Editing a minibinder against methylglyoxal synthase

The starting design is a three-helix minibinder of 66 residues, lying against a mostly helical surface of bacterial methylglyoxal synthase.

Target sequence: MGKTVKMSSKKRIALIAHDRMKKDLAEWVLFNKGTLSKHELFATGTTGAMIEEITGLKVTKFKSGPLGGDQQIGAKIAEGEIDILIFFWDPLEPLAHDVDIKALIRLATVYNIPVAINRSTADFLISSPLMHGEYEKIQPDYETQLSRRIQQVISESE

Starting binder: QEEYYKKYPDEKFLKRLEKVFIEMLEEGVFAGAIYALIKKVAGENKELFEVAKNQLIKAYKKYLER

Computed backbone of the complex, before any changes:
């Protein structure tokens, strides 16, 4: 009850980290530079700049949006422009002013994208043979249900 | 054109949009995902997109203040 969505062999990988985890994320990218150089990397401006400085890899930086840079990642996932999500979150940081880990996990589930929220999971993910070929994922049809709530408000205003 | 925009949409519609967005945020729907859904629902209707986008920004700020 879903649809097949293809990931190309060159993956589009979003890299997110809470402030105290940004250096750890950049070091993980450096450690895995051989694999990651074959893919397209996306990050917020500050995270992306740090990764570029430490690793020399090109990182496409999310443009500032009306909701802030971190929320642009969610928009890109929903638009089908991100294949994989790596998110090094800080378990000691209050969630009130940081990217909401629960909301991001929900989003990744809605669109069935691979997600790693710690280094060990990222290591297992990046080592997969699936990183090097096309991959057909089954995307559940949760998006239609979410869209209907907005559409109903719009329809009732007419 | 600008005169028309000032009279449309009405305040009831704006409040209902804000309410549904707050409800979605409270349920754990990522704000960026709601933004992308607004783009898909609005299509090429730029007026609708801008109005809904502004209501999402308003709802998100309220959500963060809770």

Every structure here is computed, and every verdict on binding comes from a predicted score for the interface, with nothing measured.

The binder's first helix runs along the target helix carrying Arg149, Ile150 and Val153. Binder Phe30, in the following loop, rests among target Gln71, Ala103 and Leu107. The second helix forms salt bridges with target Glu79 and Glu143, and the third reaches target Leu67 and Gln71. In what follows, residues numbered below 66 are the binder's, and the rest are the target's. Each step edits the current lead, the best design so far.

Step 1. We begin with Phe13Ile + Met24Ala + Val41Ala. Phe13 lies against target Val153, Ile154 and Ser157, Met24 against Ile150, and Val41 against Gln151 and Ile154. Predicted binding is reduced, and the starting design stays. The variant has no reliable placement, perhaps because three smaller side chains leave too little nonpolar surface against one target helix.

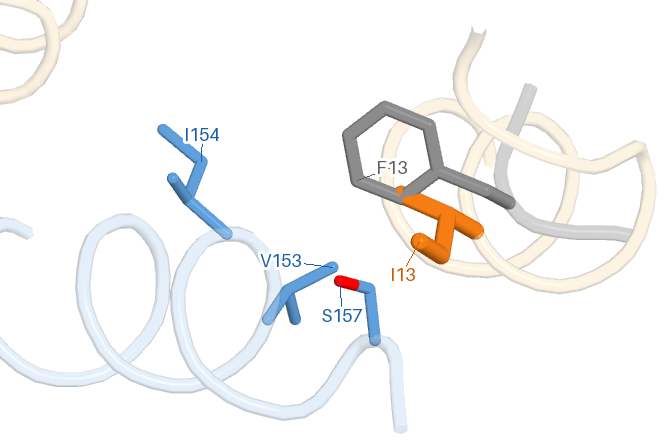
Phe13Ile, with the old side chain in gray, the new one in orange, and target Val153, Ile154 and Ser157 in blue. Dashes in these pictures mark polar contacts in a single prediction; only those that persist from model to model count as bonds in the text.

Step 2. Next comes Arg16Tyr + Lys40His + Ile57Phe. Arg16 pairs with target Glu156, Lys40 with Glu143 and the Ala78 backbone, and Ile57 grazes Pro66 and Leu67. The combination is predicted to be severely damaging and is dropped. Its binding geometry is uncertain, but removing two positive charges that face glutamates is a plausible cause.

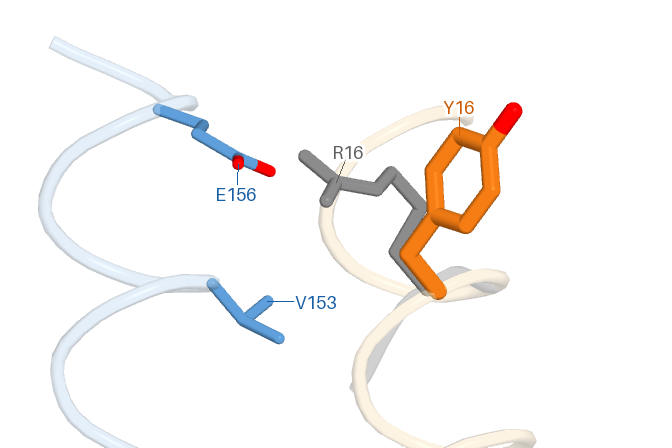
Arg16Tyr near target Val153 and Glu156, with the variant laid onto the earlier design's pose.

Step 3. In Gln1Ser + Met24Tyr + Glu44Asn, only the methionine has a steady partner beforehand, target Ile150. Predicted binding is improved, and this becomes the current lead. Tyr24 keeps Ile150, adds Arg149 and hydrogen-bonds to the Leu146 backbone. A ring with a polar tip may suit this partly polar spot, although the two loop edits could contribute.

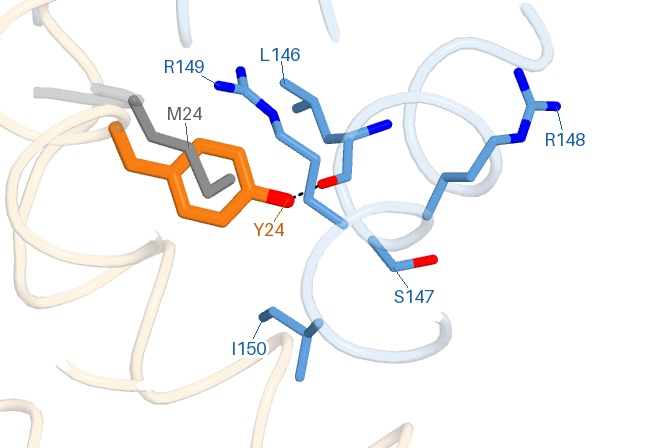
Met24Tyr beside target Leu146, Arg149 and Ile150.

Step 4. Now consider Phe30Asp + Lys40Leu. Phe30 touches target Gln71, Val99, Ala103, Leu104 and Leu107, while Lys40 pairs with Glu143. The variant is inferior by the score and is set aside. Asp30 retains only Ala103 and Leu107, Leu40 cannot form the salt bridge, and binder Ala31 loses its backbone hydrogen bond to Gln71. Lost polar bonds and a charge on a nonpolar patch probably both cost something.

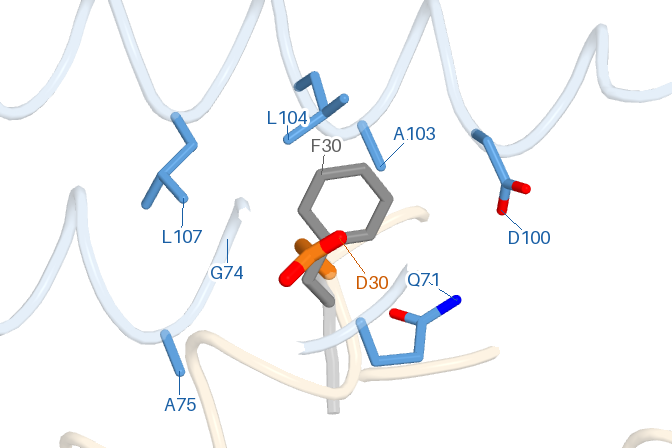
Phe30Asp among target Gln71, Ala103, Leu104 and Leu107.

Step 5. Tyr24Trp + Ala36Tyr changes the tyrosine bonded to the target's Leu146 backbone and an alanine resting on Ala78. The result is a far poorer predicted binder, so neither edit stays. No dependable arrangement emerges. Either larger ring might crowd the interface, and tryptophan also lacks the tyrosine hydroxyl.

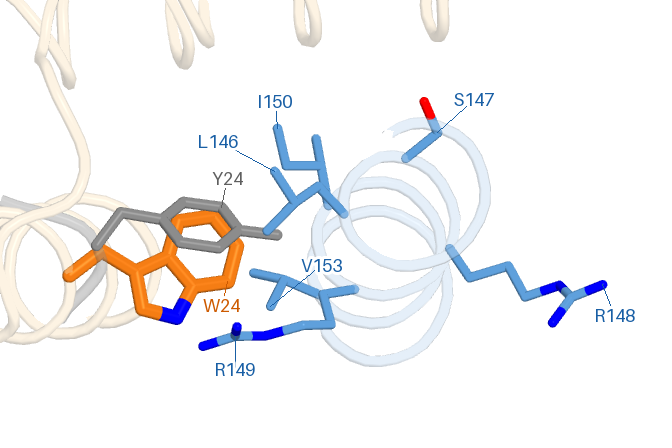
Tyr24Trp with target Leu146, Arg149, Ile150 and Val153.

Step 6. The edits are Arg16Tyr + Ala33Thr + Val41His. Arg16 meets target Val153 and Glu156, Ala33 meets Leu107, and Val41 meets Ile150 and Gln151. The predicted effect is strongly negative, and the current lead stands. The new contacts cannot be trusted, but removing a salt bridge while making two nonpolar contacts more polar could explain the decline.

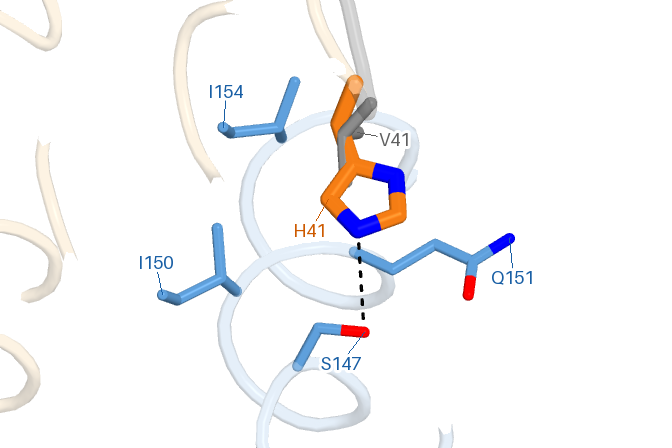
Val41His near target Ile150, Gln151 and Ile154.

Step 7. Phe30Asn + Val41Ile replaces the ring spanning target Gln71 and the patch from Val99 to Leu107, along with the valine on Ile150 and Gln151. This design is superior by the score and becomes the current lead. Asn30 hydrogen-bonds to Gln71 and still touches Leu107, Ile41 keeps the valine's partners, and binder Tyr35 gains Leu67. A neutral amide may suit the loop and isoleucine may fill its space better, but their shares cannot be separated.

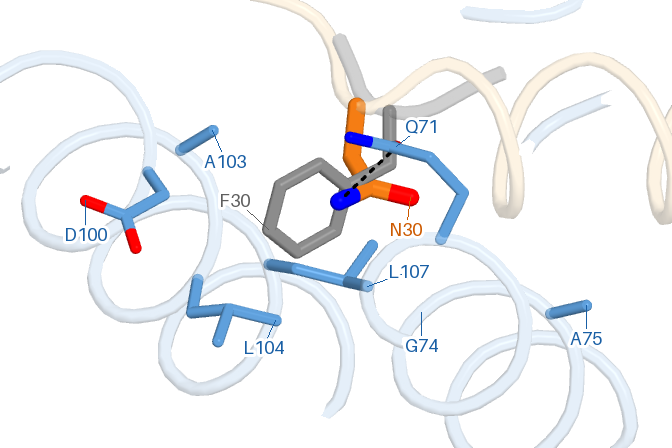
Phe30Asn with target Gln71, Ala103 and Leu107.

Step 8. We move to Glu23Lys + Tyr24Phe + Asn30Phe. Glu23 pairs with target Arg149, Tyr24 bonds to the backbone of Leu146 and Arg149, and Asn30 bonds to Gln71. Predicted binding is greatly reduced, and the edits are discarded. Both phenylalanines make broad contact, yet those hydrogen bonds vanish, and Lys23 only skims the like-charged Arg149. The extra packing apparently cannot repay the lost polar interactions.

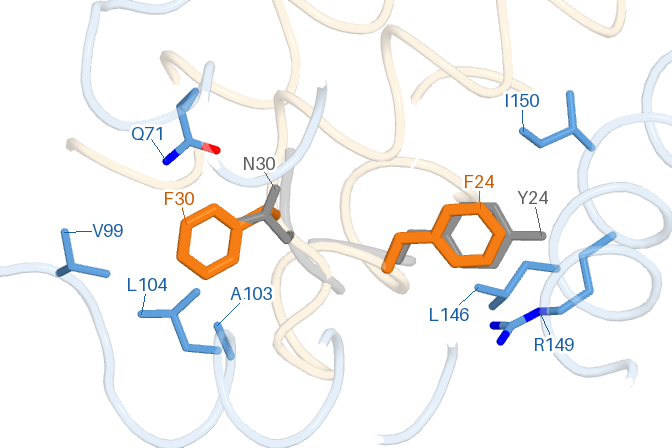
Asn30Phe and Tyr24Phe with target Gln71, Ala103, Leu146 and Arg149.

Step 9. Asp10Ser + Ala33Trp alters a loop residue with no lasting target contact and the alanine on target Leu107. The predicted effect is negative, so the current lead holds. Trp33 nevertheless reaches Leu107, Val110, Tyr111 and Leu146 and hydrogen-bonds to Tyr111, while binder Ala36 loses Glu79. These contacts do not readily explain the result.

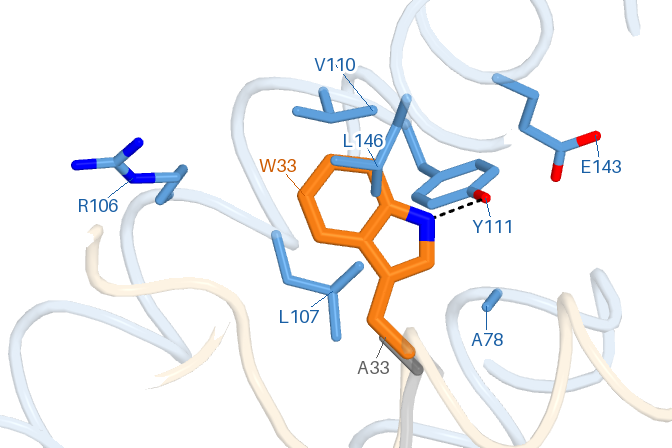
Ala33Trp among target Leu107, Val110, Tyr111 and Leu146.

Step 10. Take Leu17Ser + Tyr24Ile + Ala33Trp. Leu17 touches target Val153, Tyr24 lies on Arg149 and Ile150 while bonding to the target backbone, and Ala33 touches Leu107. The set is predicted to be advantageous and is carried forward. Trp33 makes the same contacts as in step 9, Ile24 sits on Leu146 and Arg149, and Ser17 hardly reaches Val153. Since positions 24 and 33 both border Leu146, tryptophan may fit better beside the smaller isoleucine, though the serine could also matter.

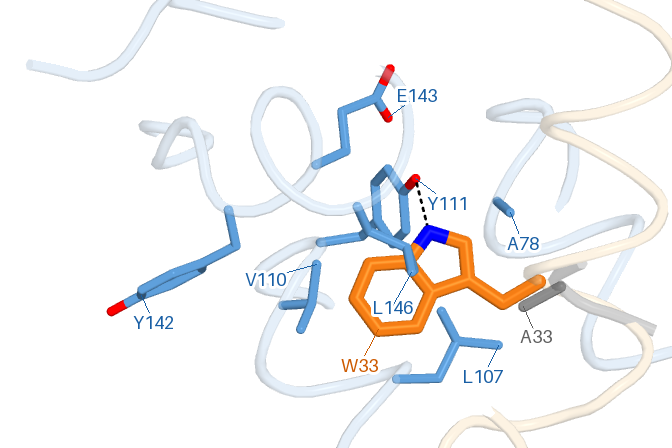
Ala33Trp with target Leu107, Tyr111, Tyr142 and Leu146.

Step 11. In Lys6His + Leu37Phe, the lysine has no regular target partner, while the leucine nestles among Glu143, Leu146, Ser147 and Ile150. The variant is far inferior by the score and is not kept. Phe37 has the same neighbours and His6 gains none, so the contacts offer no explanation. The ring may simply be the wrong shape for this space.

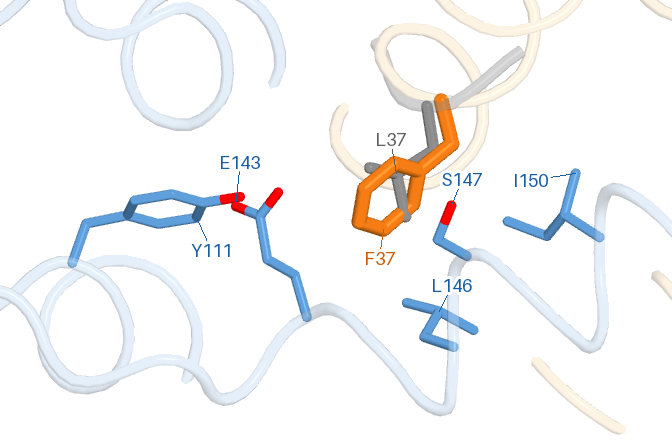
Leu37Phe among target Glu143, Leu146, Ser147 and Ile150.

Step 12. Next is Asn30Phe + Trp33Leu + Ile41Val. Asn30 bonds to target Gln71, Trp33 bonds to Tyr111, and Ile41 covers Ile150, Gln151 and Ile154. Predicted binding is sharply reduced, and the current lead remains. Phe30 spreads widely without the hydrogen bond, Leu33 gives up Val110 and the bond to Tyr111, and Val41 keeps the same partners. As in step 8, specific polar bonds seem worth more than wider contact.

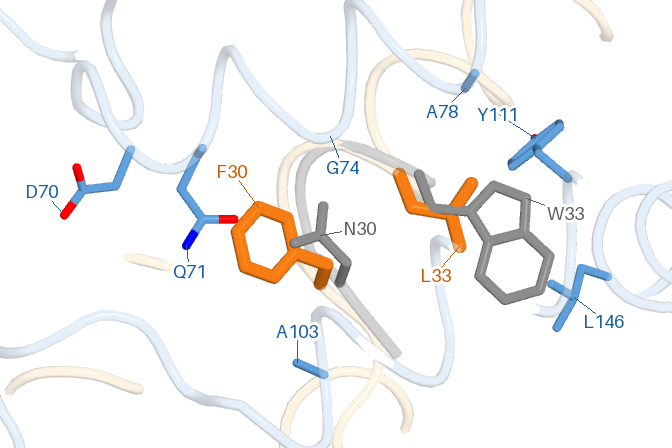
Asn30Phe and Trp33Leu with target Gln71, Ala103, Tyr111 and Leu146.

Step 13. Val20Tyr + Ala31Ser + Tyr60Phe changes a valine on target Val153 and two hydrogen-bond partners of Gln71, with Ala31 bonding through its backbone. This is a much poorer predicted binder and is dropped. Tyr20 stays on Val153 and Phe60 on Leu67, but binder positions 30, 31, 32 and 60 all lose their bonds to Gln71. The collapse of that network is the likeliest cause.

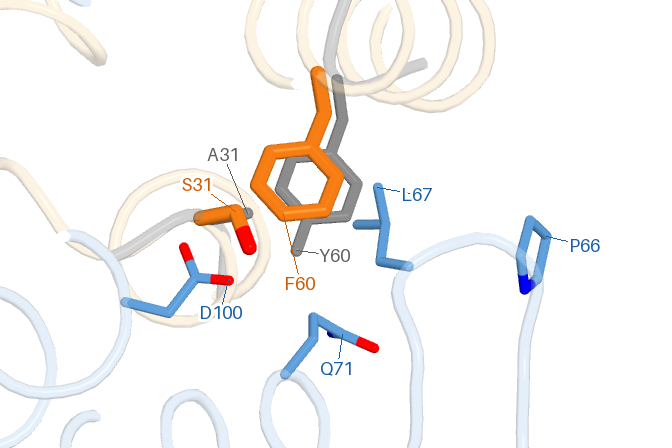
Tyr60Phe and Ala31Ser near target Pro66, Leu67 and Gln71.

Step 14. For Ile24Met + Trp33Ala, recall that Ile24 touches target Leu146 and Arg149, while Trp33 spans Leu107, Val110, Tyr111 and Leu146. The pair is predicted to be damaging and is left behind. Met24 lies on Arg149 and Ile150, and Ala33 reaches only Leu107. Binder Glu23 regains its salt bridge to Arg149, which seemingly cannot make up for vacating the tryptophan's site.

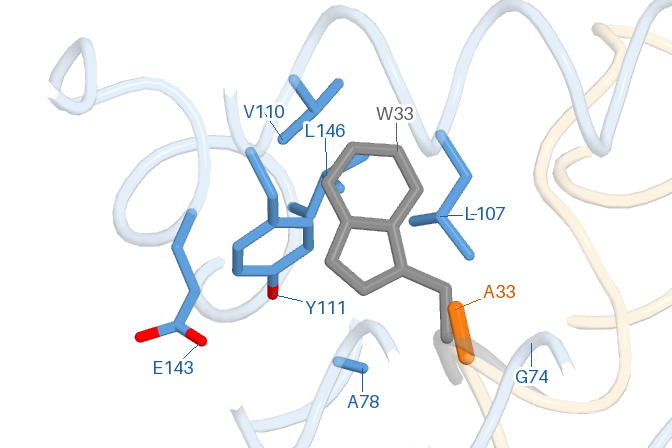
Trp33Ala facing target Leu107, Val110, Tyr111 and Leu146.

Step 15. Here we have Arg16Phe + Asn30Thr + Trp33Leu. In the current lead, Arg16 only brushes target Gln152 and Val153, while Asn30 and Trp33 bond to Gln71 and Tyr111 respectively. The predicted effect is heavily negative, and nothing is retained. The binder cannot be placed with confidence, so disruption of those two bonds is only a possible explanation.

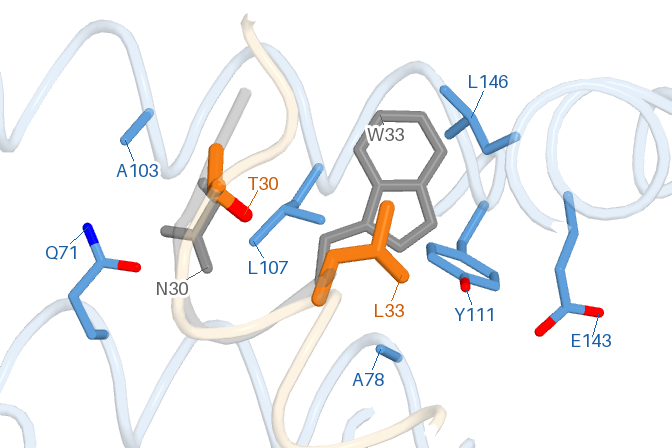
Trp33Leu and Asn30Thr with target Gln71, Leu107 and Tyr111.

Step 16. Leu37Glu + Ile41Thr edits successive turns of the second helix, where Leu37 meets target Glu143, Leu146, Ser147 and Ile150, and Ile41 meets Ile150, Gln151 and Ile154. The design is inferior by the score and is set aside. Glu37 gains a hydrogen bond to Ser147 but sits near the negative Glu143, while Thr41 and binder Ile34 lose Ile150. Repulsion and thinner packing probably outweigh the new bond.

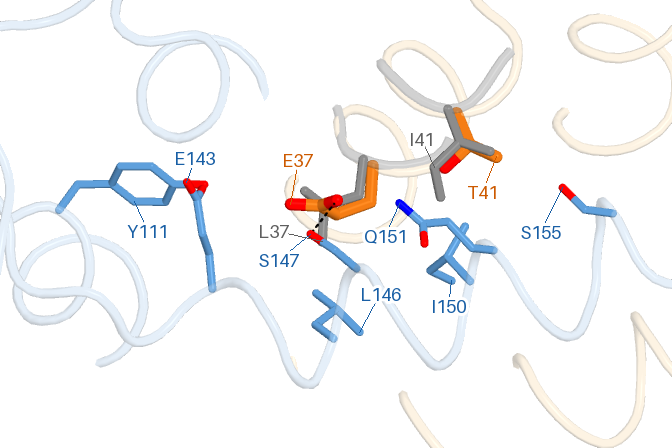
Leu37Glu and Ile41Thr along target Glu143, Ser147, Ile150 and Gln151.

Step 17. Asp10Ser + Ile22Tyr changes a loop residue and one in the first helix, neither in steady contact with the target. The variant is a better predicted binder and becomes the current lead. The new side chains find no consistent partner either, so contacts do not account for the gain. An indirect effect on the binder's own fold is possible.

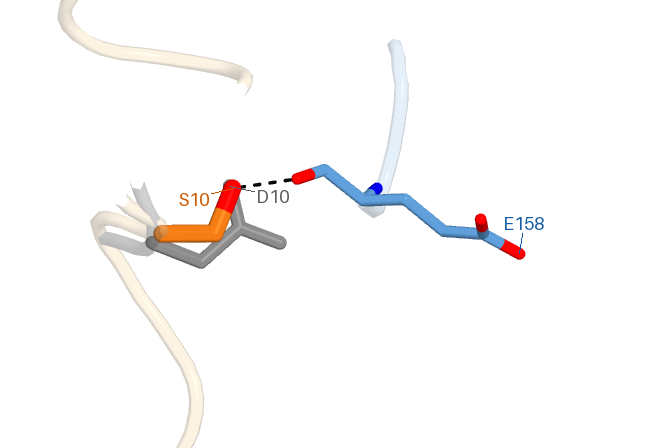
Asp10Ser with target Glu158.

Step 18. Now comes Arg16Glu + Ile24Leu + Trp33Ala. Arg16 here pairs with target Glu156, Ile24 touches Leu146 and Arg149, and Trp33 fills the site beside Tyr111. The set is predicted to be highly damaging and is discarded. Glu16 loses the salt bridge, Leu24 trades Leu146 for Ile150, and Ala33 keeps only Leu107. The charge reversal may compound the loss of the tryptophan.

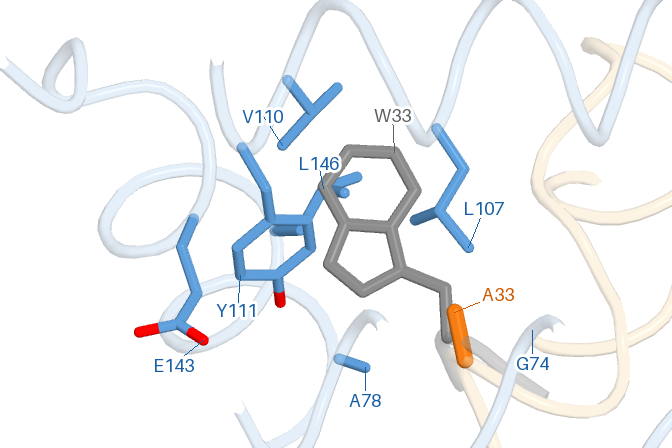
Trp33Ala near target Ala78, Leu107, Tyr111 and Leu146.

Step 19. In Val20Tyr + Tyr63His, the valine rests on target Val153 and the tyrosine just grazes Val99. Predicted binding is reduced, and the current lead stays. Tyr20 still meets Val153 and His63 hydrogen-bonds to Asp100, but binder Leu37 loses Ser147. That loss also accompanies Val20Tyr in step 13, suggesting that the larger side chain may shift the binder.

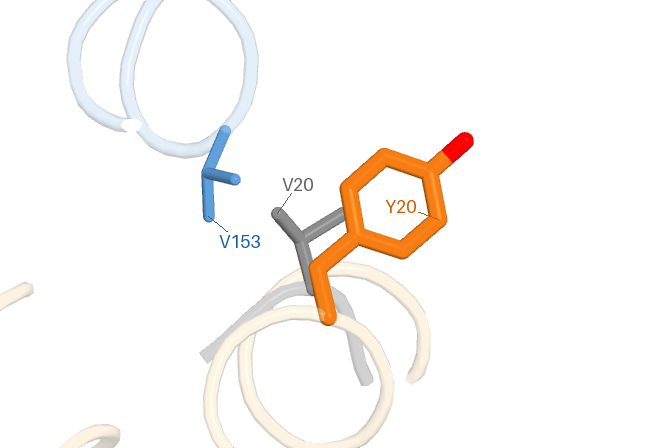
Val20Tyr beside target Val153.

The best design overall is that of step 17, a far better predicted binder than the start, with a confidently modelled interface. It carries Gln1Ser + Asp10Ser + Leu17Ser + Ile22Tyr + Met24Ile + Phe30Asn + Ala33Trp + Val41Ile + Glu44Asn.

Final binder: SEEYYKKYPSEKFLKRSEKVFYEILEEGVNAGWIYALIKKIAGNNKELFEVAKNQLIKAYKKYLER

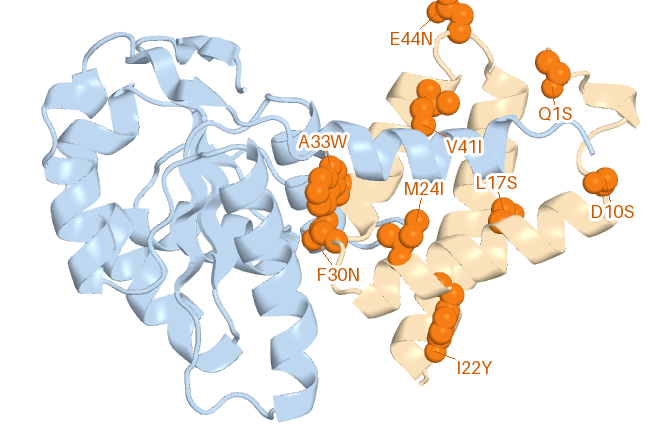
The whole final complex, with the target in pale blue, the binder in pale orange, and side chains that differ from the start as orange spheres.

So what does this target want? Every step combines edits, so preferences at single positions are inferences. The predictions favor a hydrogen-bond network around target Gln71, supplied by a neutral amide at binder position 30, the backbone at 31 and 32, and a tyrosine at 60. They also favor tryptophan at 33, covering target Leu107, Val110 and Leu146 and bonding to Tyr111, although its advantage appears only alongside binder Ile24 and Ser17.

Along the target helix from Leu146 to Ile154, the predictions favor moderately sized aliphatic side chains, namely binder Val20, Ile24, Leu37 and Ile41, with Phe13 and Phe21 packed alongside. Complementary charges complete the modelled interface: binder Arg16, Lys39 and Lys40 face target Glu156, Glu79 and Glu143, and binder Glu27 faces Arg149.

The predictions disfavor combinations that trade the Gln71 bonds for nonpolar bulk, put rings at binder positions 20 or 37, make position 41 smaller or polar, shrink the established tryptophan, or remove positive charges facing the target's glutamates. A side chain that touches more of this target does not necessarily make a better predicted binder, because its shape, charge and neighbours also have to fit.